# Changing a minibinder against a PIN family protein

The target was a putative toxin of the PIN family, from a toxin-antitoxin system of Egibacter rhizosphaerae. Its binding site spanned helices and loops, mixing arginines and acidic residues with nonpolar side chains.

Target sequence: MTLRVVIDPNVLLSALIAPGGASDQAVRRIVVHATPIASPELLDRFVQRAREERFRRWFSVAGAEELAGQLAELAEVAEDAAHVPAVGVADPSDDYLVALARRRRADRLLTGDRGIHRALDGADDLRVVSPSDLLGEFPADADSRSEGA

Starting binder, a helical design of 74 residues: MDYKNMSKEELKELFEKAYDAYEDGDKEKLKELLDLESVEDAFAQMAKLGGEEGFSSDFIQLYDYFYDLKEEEK

Backbone model:
């Protein structure tokens, strides 16, 4: 069974800010060993955030748009819900991520957002994981045995 | 504050405390922990260390909050 994972745009931003970091490594594991789930809203939010001046010292808009394009090609792209129920997270703008993950029955929602982790702690229908948690599910030795090191 | 002289562990602990202040809405504590004049340098250093330590993506939320606070005070 290939895991199906919704990726928080903030994890994508973190991957671009810190290549080789836990977020970048987690995204790379998903691209190789899992199936990303995306939506037009998710991809648009990532790109609009990445275009903000606050990120220019770390990555270019073109680089972020390239990552978004790669995800759009690899991902299971699903429509966003017309109505997004509140899920008790601190930032209501994140409700759509949880709604996407639940509606598509994602195996994981990958996020560092502590509010989302708390709101969904103990939920039976969706497991929220941090980048470090996800990396524990895909040990580097198992994933890169043929490359050596 | 000189963020590039902090160890990775010290800087991570600083940002965890800053995140706690952010969640509490304690703007004065947050400004005490992270210097508004050097906030972008602090986050640049965190970004470099995140590449080695796997720092949580929740620092984007903290960066956003602090960036907005810096802009508000201009």
């Amino acid at each position: 069974m290939t895991l199906r994972v919704v990726i928080d745009p903030n994890v994508l931003l973190s991957a671009l800010i810190a290549p080789g970091g836990a977020s970048d490594q987690a995204v790379r594991r998903i691209v190789v060993h899992a199936t990303p789930i995306a939506s037009p809203e998710l991809l648009d939010r990532f790109v609009q955030r990445a275009r903000e001046e606050r990120f220019r010292r770390w990555f270019s808009v073109a680089g972020a748009e390239e990552l978004a394009g790669q995800l759009a090609e690899l991902a299971e792209v699903a429509e966003d819900a017309a109505h997004v129920p509140a899920v008790g997270v601190a930032d209501p703008s994140d409700d759509y991520l949880v709604a996407l993950a639940r509606r598509r029955r994602a195996d994981r929602l990958l996020t560092g957002d502590r509010g989302i982790h708390r709101a969904l702690d103990g939920a039976d229908d969706l497991r929220v994981v941090s980048p470090s948690d996800l990396l524990g599910e895909f040990p580097a030795d198992a994933d890169s045995r043929s490359e050596g090191a | 504050m000189d963020y590039k002289n902090m160890s990775k562990e010290e800087l991570k602990e600083l940002f965890e405390k800053a995140y706690d202040a952010y969640e509490d809405g304690d703007k004065e504590k947050l400004k005490e922990l992270l210097d508004l004049e050097s906030v972008e340098d602090a986050f640049a250093q965190m970004a470099k260390l995140g590449g080695e330590e796997g720092f949580s993506s929740d620092f984007i939320q903290l960066y956003d909050y602090f960036y907005d606070l810096k802009e508000e005070e201009k």

Each step changed the running best and was compared with it. All structures and effects on binding came from computation rather than experiment.

## Step 1: Y19N and D64Y

Binder Y19, in helix 1, lay against target R114, while D64, in helix 4, formed salt bridges with target R49 and R54. Changing them to asparagine and tyrosine gave a poorer predicted binder. N19 scarcely reached R114. Y64 rested against target R49, R54 and F55 but could not pair with the arginines' charges. Either loss may have mattered.

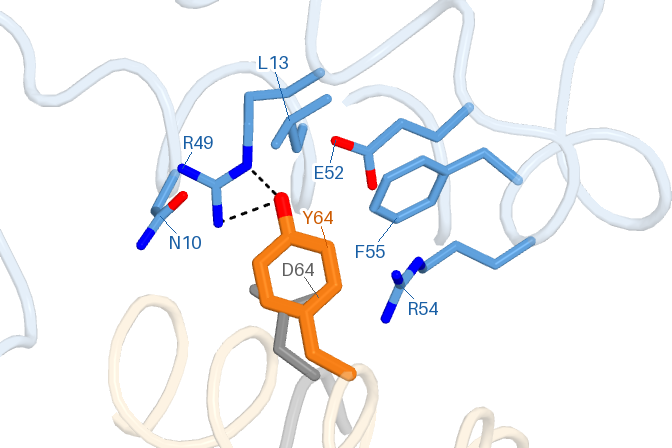
D64Y near target R49, R54 and F55, with the old side chain gray, the new one orange and target residues blue. Throughout, dashed lines are the polar contacts of just the one model drawn; the description keeps to bonds found in a majority of the models.

## Step 2: Y19E and Y67R

The binder tyrosines resting on target R114 and R54 became glutamate and arginine, respectively. The design ranked far worse and had no reliably modelled pose. Lost aromatic packing and repulsion between R67 and target R54 were plausible causes.

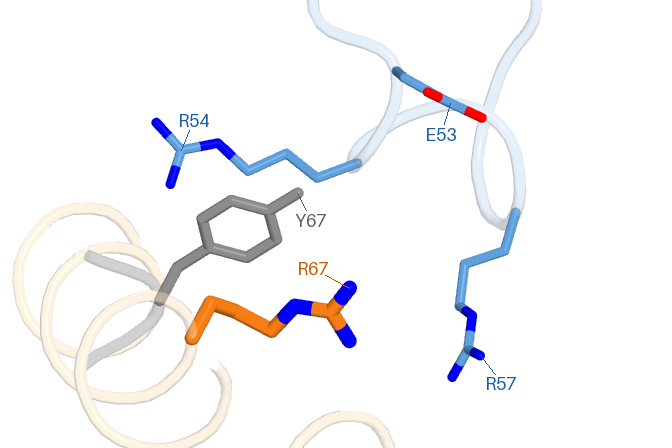
Y67R beside target E53, R54 and R57.

## Step 3: E16T and D20N

In helix 1, binder E16 had no steady target contact, and D20 only brushed target R114. With threonine and asparagine there, the design ranked about the same and was not kept. The contacts were similarly sparse, suggesting that these charges contributed little at this stage.

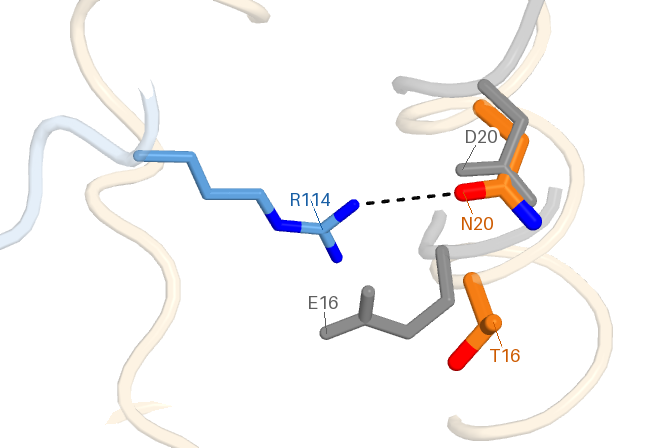
E16T and D20N with target R114.

## Step 4: Y63M and Y67D

Binder Y63 nestled against target R54, F55 and W58 and hydrogen-bonded to the R54 backbone, while Y67 also leaned on R54. The changed design ranked worse. M63 lacked the hydrogen bond and the F55 contact. D67 formed a salt bridge with R54, but binder D68 lost its own, so the new charge probably offered little in return for the rings.

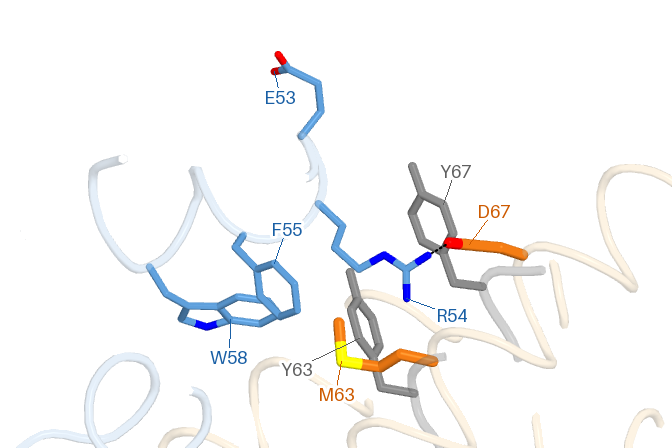
Y63M and Y67D with target R54, F55 and W58.

## Step 5: D64L and D68E

Binder D64 paired with target R49 and R54, and D68 with R54. Leucine and glutamate in their places made a far poorer predicted binder, whose position on the target was uncertain. Because D68E preserved its charge, removal of the acid at 64 was the likelier cause, in keeping with step 1, though neither step isolated it.

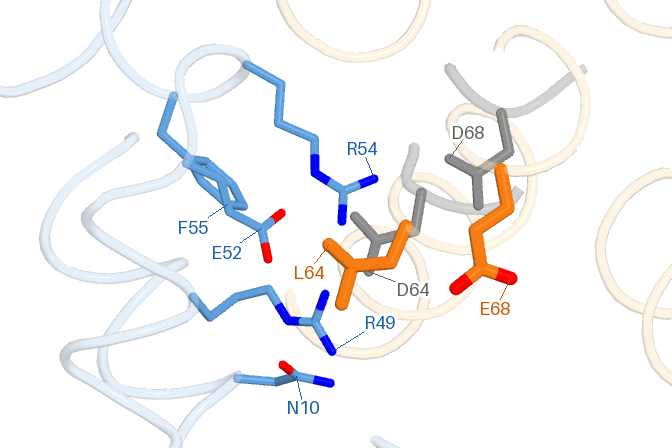
D64L and D68E near target R49 and R54.

## Step 6: I60W

Binder I60, which sat against target N10 and L13, became tryptophan. This design ranked far worse, and no dependable pose emerged. The large, rigid indole probably did not fit the space that isoleucine filled.

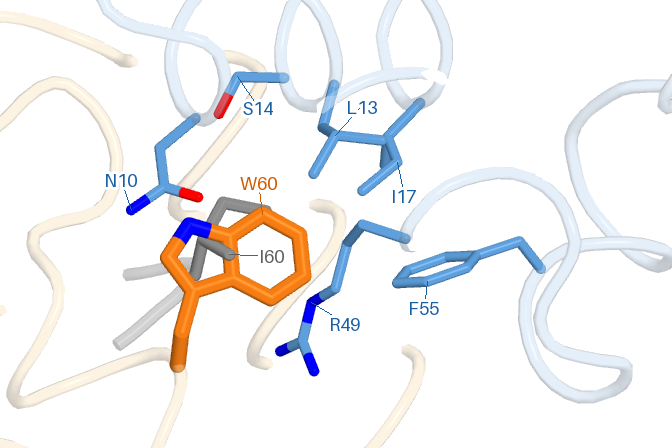
I60W among target N10, L13, S14 and F55.

## Step 7: Y63W

Tryptophan replaced binder Y63, the residue that touched target R54, F55 and W58 and bonded to the R54 backbone. The result was a poorer predicted binder. W63 retained those neighbours but not the hydrogen bond. As methionine had also lost that bond, the tyrosine hydroxyl appeared to supply something that nonpolar bulk could not.

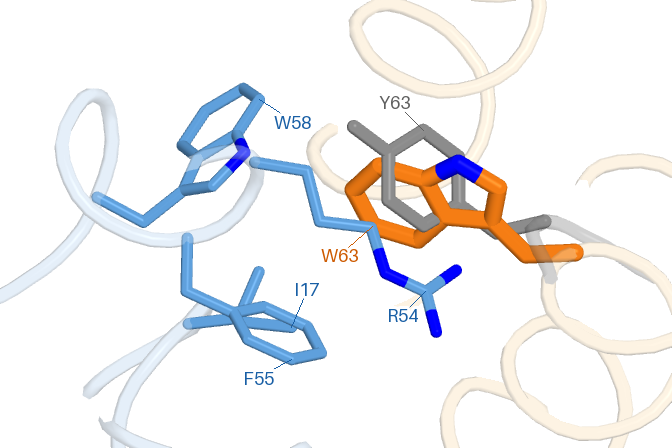
Y63W beside target R54, F55 and W58.

## Step 8: A44D and D58V

Binder A44, in helix 3, grazed target R57 and W58, while D58, in helix 4, formed a salt bridge with target R114. With aspartate at 44 and valine at 58, the design ranked better and replaced the start as the running best.

D44 paired with R57, which binder D41 ceased to do, and hydrogen-bonded to W58. V58 gave up the salt bridge and settled against target G112. A carboxylate suits an arginine next to an indole NH, which may explain the gain, but the valine could also have contributed.

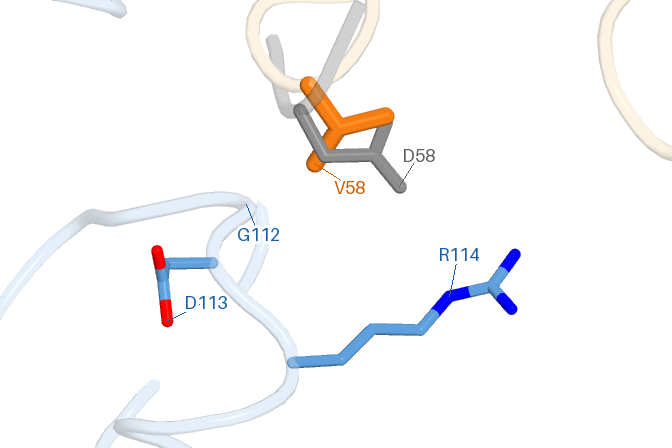
D58V with target G112, D113 and R114.

## Step 9: A47F and D68S

Binder A47 now touched target W58, and D68 still paired with target R54. Substituting phenylalanine and serine produced a poorer predicted binder. F47 reached target I17 as well as W58, but S68 had no lasting contact, and binder D20 lost a salt bridge it had acquired with target R114. The lost charge pairs may have outweighed the added packing.

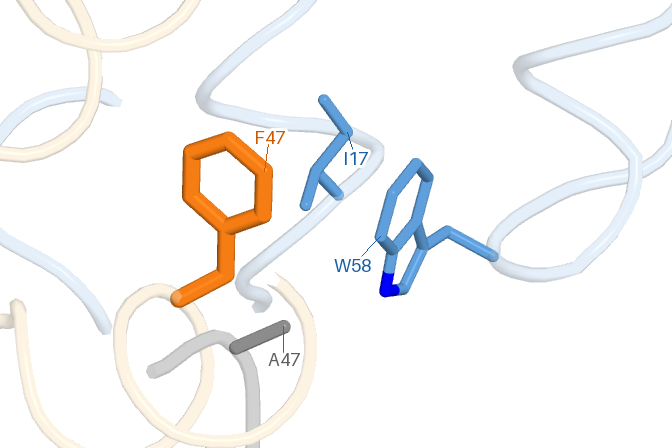
A47F near target I17 and W58.

## Step 10: S57A

Binder S57, lying against target N10 and V11, became alanine. The ranking was essentially unchanged, and serine stayed. A57 touched target G112 and D113 instead, suggesting that a small residue could serve here without a hydroxyl.

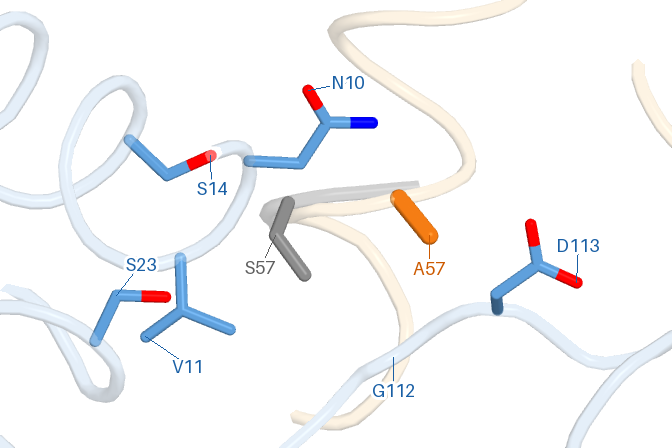
S57A among target N10, V11, G112 and D113.

## Step 11: E52T and F55I

Binder E52 shared a backbone hydrogen bond with target A22. Binder F55 rested on target I17 and bonded through its backbone to target S14. The changed design ranked about level and was set aside. T52 had no steady contact, and I55 only skimmed target S14, A18 and S23, so the old interactions seemed dispensable.

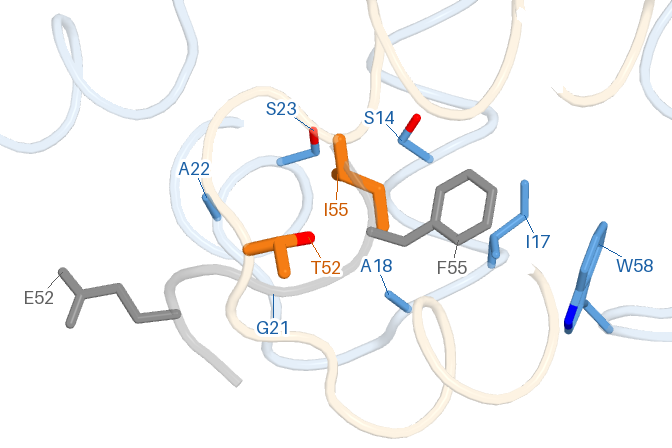
Binder E52T and F55I with target S14, I17 and A22.

## Step 12: E52D and Y67H

Binder E52, bonded by its backbone to target A22, was shortened to aspartate, and Y67, against target R54, became histidine. The design ranked worse. D52 lost the hydrogen bond, while H67 still lay on R54. Since losing that bond had been tolerated in step 11, the smaller ring at 67 was a possible, unproven cause.

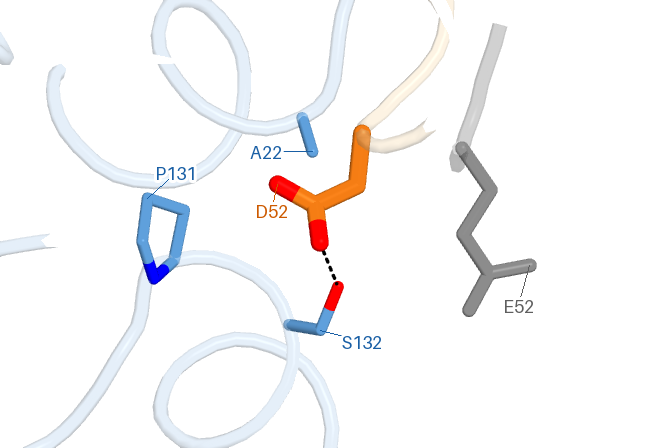
E52D near target A22, P131 and S132, with the old binder laid onto the new pose.

## Step 13: F43L

Binder F43, in helix 3, pressed against target W58. Leucine there gave a far poorer predicted binder. L43 made no steady contact, and binder D44 lost its hydrogen bond to W58. The phenyl ring probably both covered the tryptophan and helped hold the neighbouring polar contact in place.

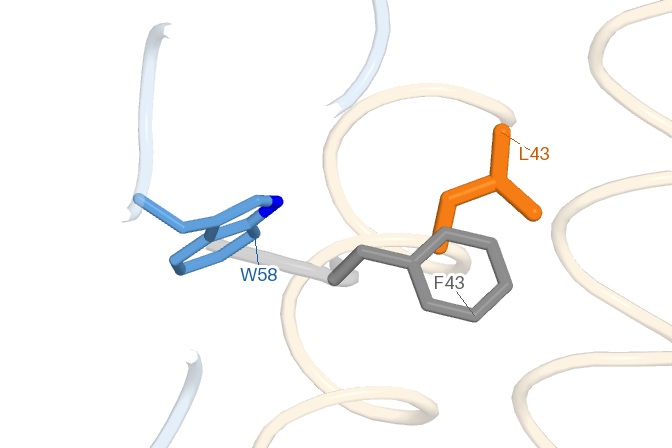
F43L beside target W58.

## Step 14: E52G and F66S

Glycine replaced binder E52, the backbone partner of target A22, and serine replaced F66, which had no steady target contact. The design ranked better, and both changes were carried forward.

G52 lightly touched target A18, G21 and A22, while S66 remained unengaged. Contacts along helix 3 shifted: binder D41 took over from E40 in pairing with target R57, and D44 packed against R57 and W58. Glycine's flexibility may have let the helix settle differently, but the contacts did not clearly explain the gain or assign it to either change.

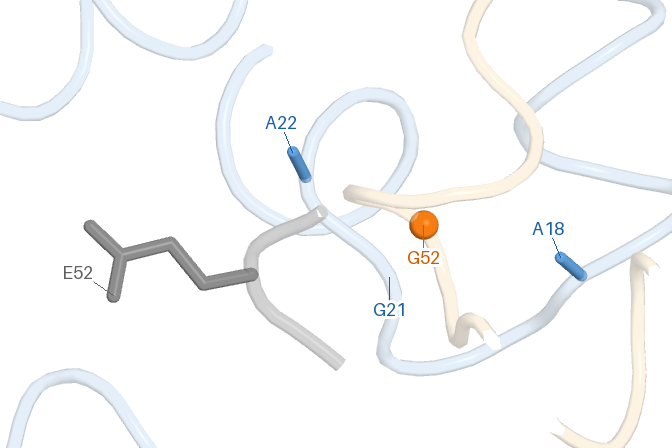
E52G near target A18, G21 and A22, with the old binder laid onto the new pose.

## Step 15: Q61K

Binder Q61, in helix 4, touched and hydrogen-bonded to target D113. Lysine made a better predicted binder, which became the running best. K61 formed salt bridges with target D91, D94 and D113. Its long, positively charged side chain likely complemented this acidic cluster more fully than a neutral amide had.

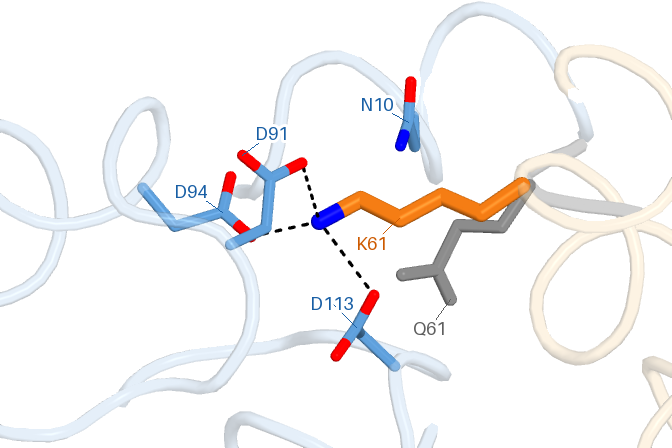
Q61K with target D91, D94 and D113.

## Step 16: F43M

Binder F43, by now against both target I17 and W58, became methionine. The design ranked far worse. M43 kept W58 but lost I17, and binder D44 no longer packed against W58. Together with the leucine result, this pointed to a need for the broad, flat ring beyond hydrophobicity alone.

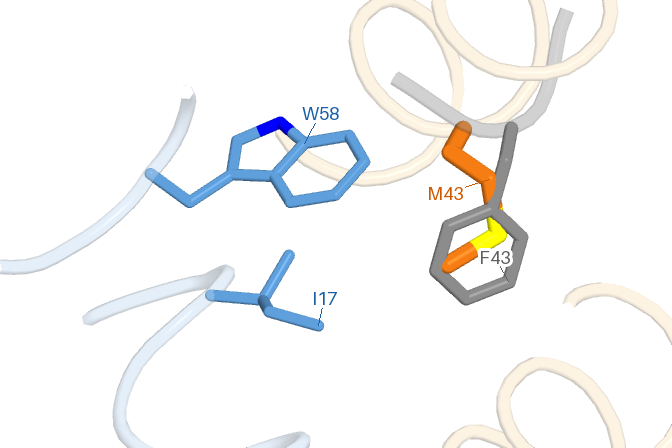
F43M with target I17 and W58.

## Step 17: E16M and E23Q

In the running best, binder E16 formed a salt bridge with target R114, as E23 did with target R118. Neutralising both yielded a far poorer predicted binder. M16 lay along R114, and Q23 hardly met R118. Helix 1 apparently depended on charge pairing, although the share of each change was unresolved.

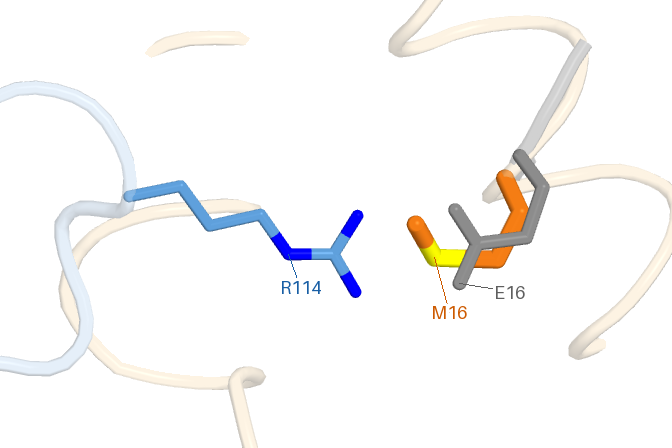
E16M beside target R114.

## Step 18: Y19H and D68L

Binder Y19, resting on target R114, became histidine, and D68, paired with target R54, became leucine. This design ranked far worse. H19 touched target D113 and R114, but L68 found no steady partner. Binder E23 also lost target R118, while D20 paired with R114 and R118. The missing acid at 68, the rearranged helix 1 contacts or both may have been responsible.

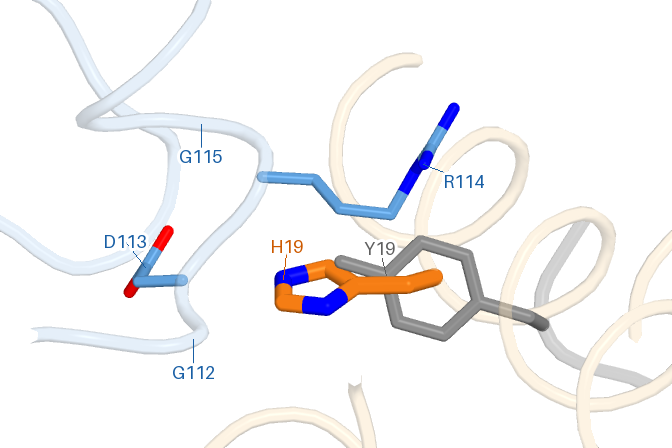
Y19H near target D113 and R114.

## Step 19: E16D

Binder E16, paired with target R114, was shortened by a methylene group to aspartate. The design ranked worse. D16 kept the salt bridge, and binder V58 gained contact with target G112, so the contacts offered no clear explanation. The shorter reach may have made the pairing less favorable.

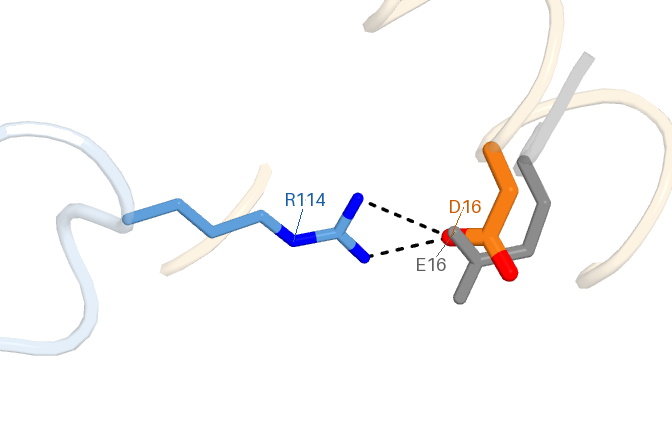
E16D with target R114.

## The resulting design

The overall best was the design from step 15, carrying A44D, E52G, D58V, Q61K and F66S. It ranked far better than the start, and its interface was predicted with confidence.

Final sequence: MDYKNMSKEELKELFEKAYDAYEDGDKEKLKELLDLESVEDAFDQMAKLGGGEGFSSVFIKLYDYSYDLKEEEK

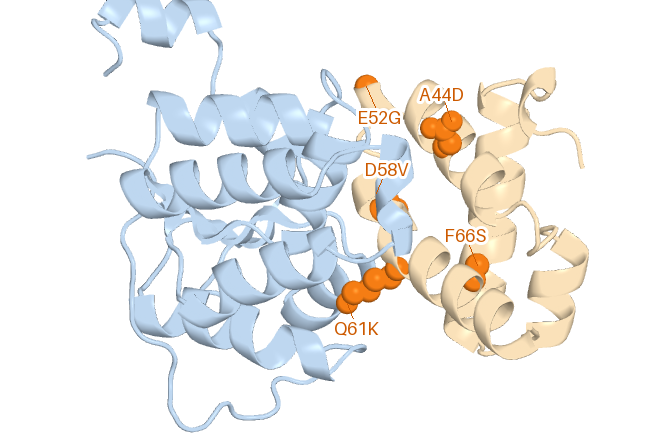
The whole final complex, with the target pale blue, the binder pale orange and side chains that differ from the start as orange spheres.

## What this target wants from a binder

The predictions favored charge matched to each part of the site. Binder acids faced the target's arginines: E16 and E23 met R114 and R118, D41 met R57, D64 met R49 and R54, and D68 also met R54. The target's acidic cluster of D91, D94 and D113 instead favored lysine at binder position 61.

Shape mattered too. The models preferred phenylalanine at 43 against target I17 and W58, isoleucine over tryptophan at 60, and tyrosine at 63 for both its ring and its bond to the target backbone. Binder D44 hydrogen-bonded to target W58, Y19 and V58 rested on R114, and Y67 on R54, although these positions were only changed alongside others. Positions 55 and 57 tolerated the changes tried.

The predictions argued against aliphatic replacements at 43, much greater bulk at 60, loss of the hydroxyl at 63 and shortening the acid at 16. On the less direct evidence of paired changes, they also disfavored removing the acids at 64 and 68, or at 16 and 23 together.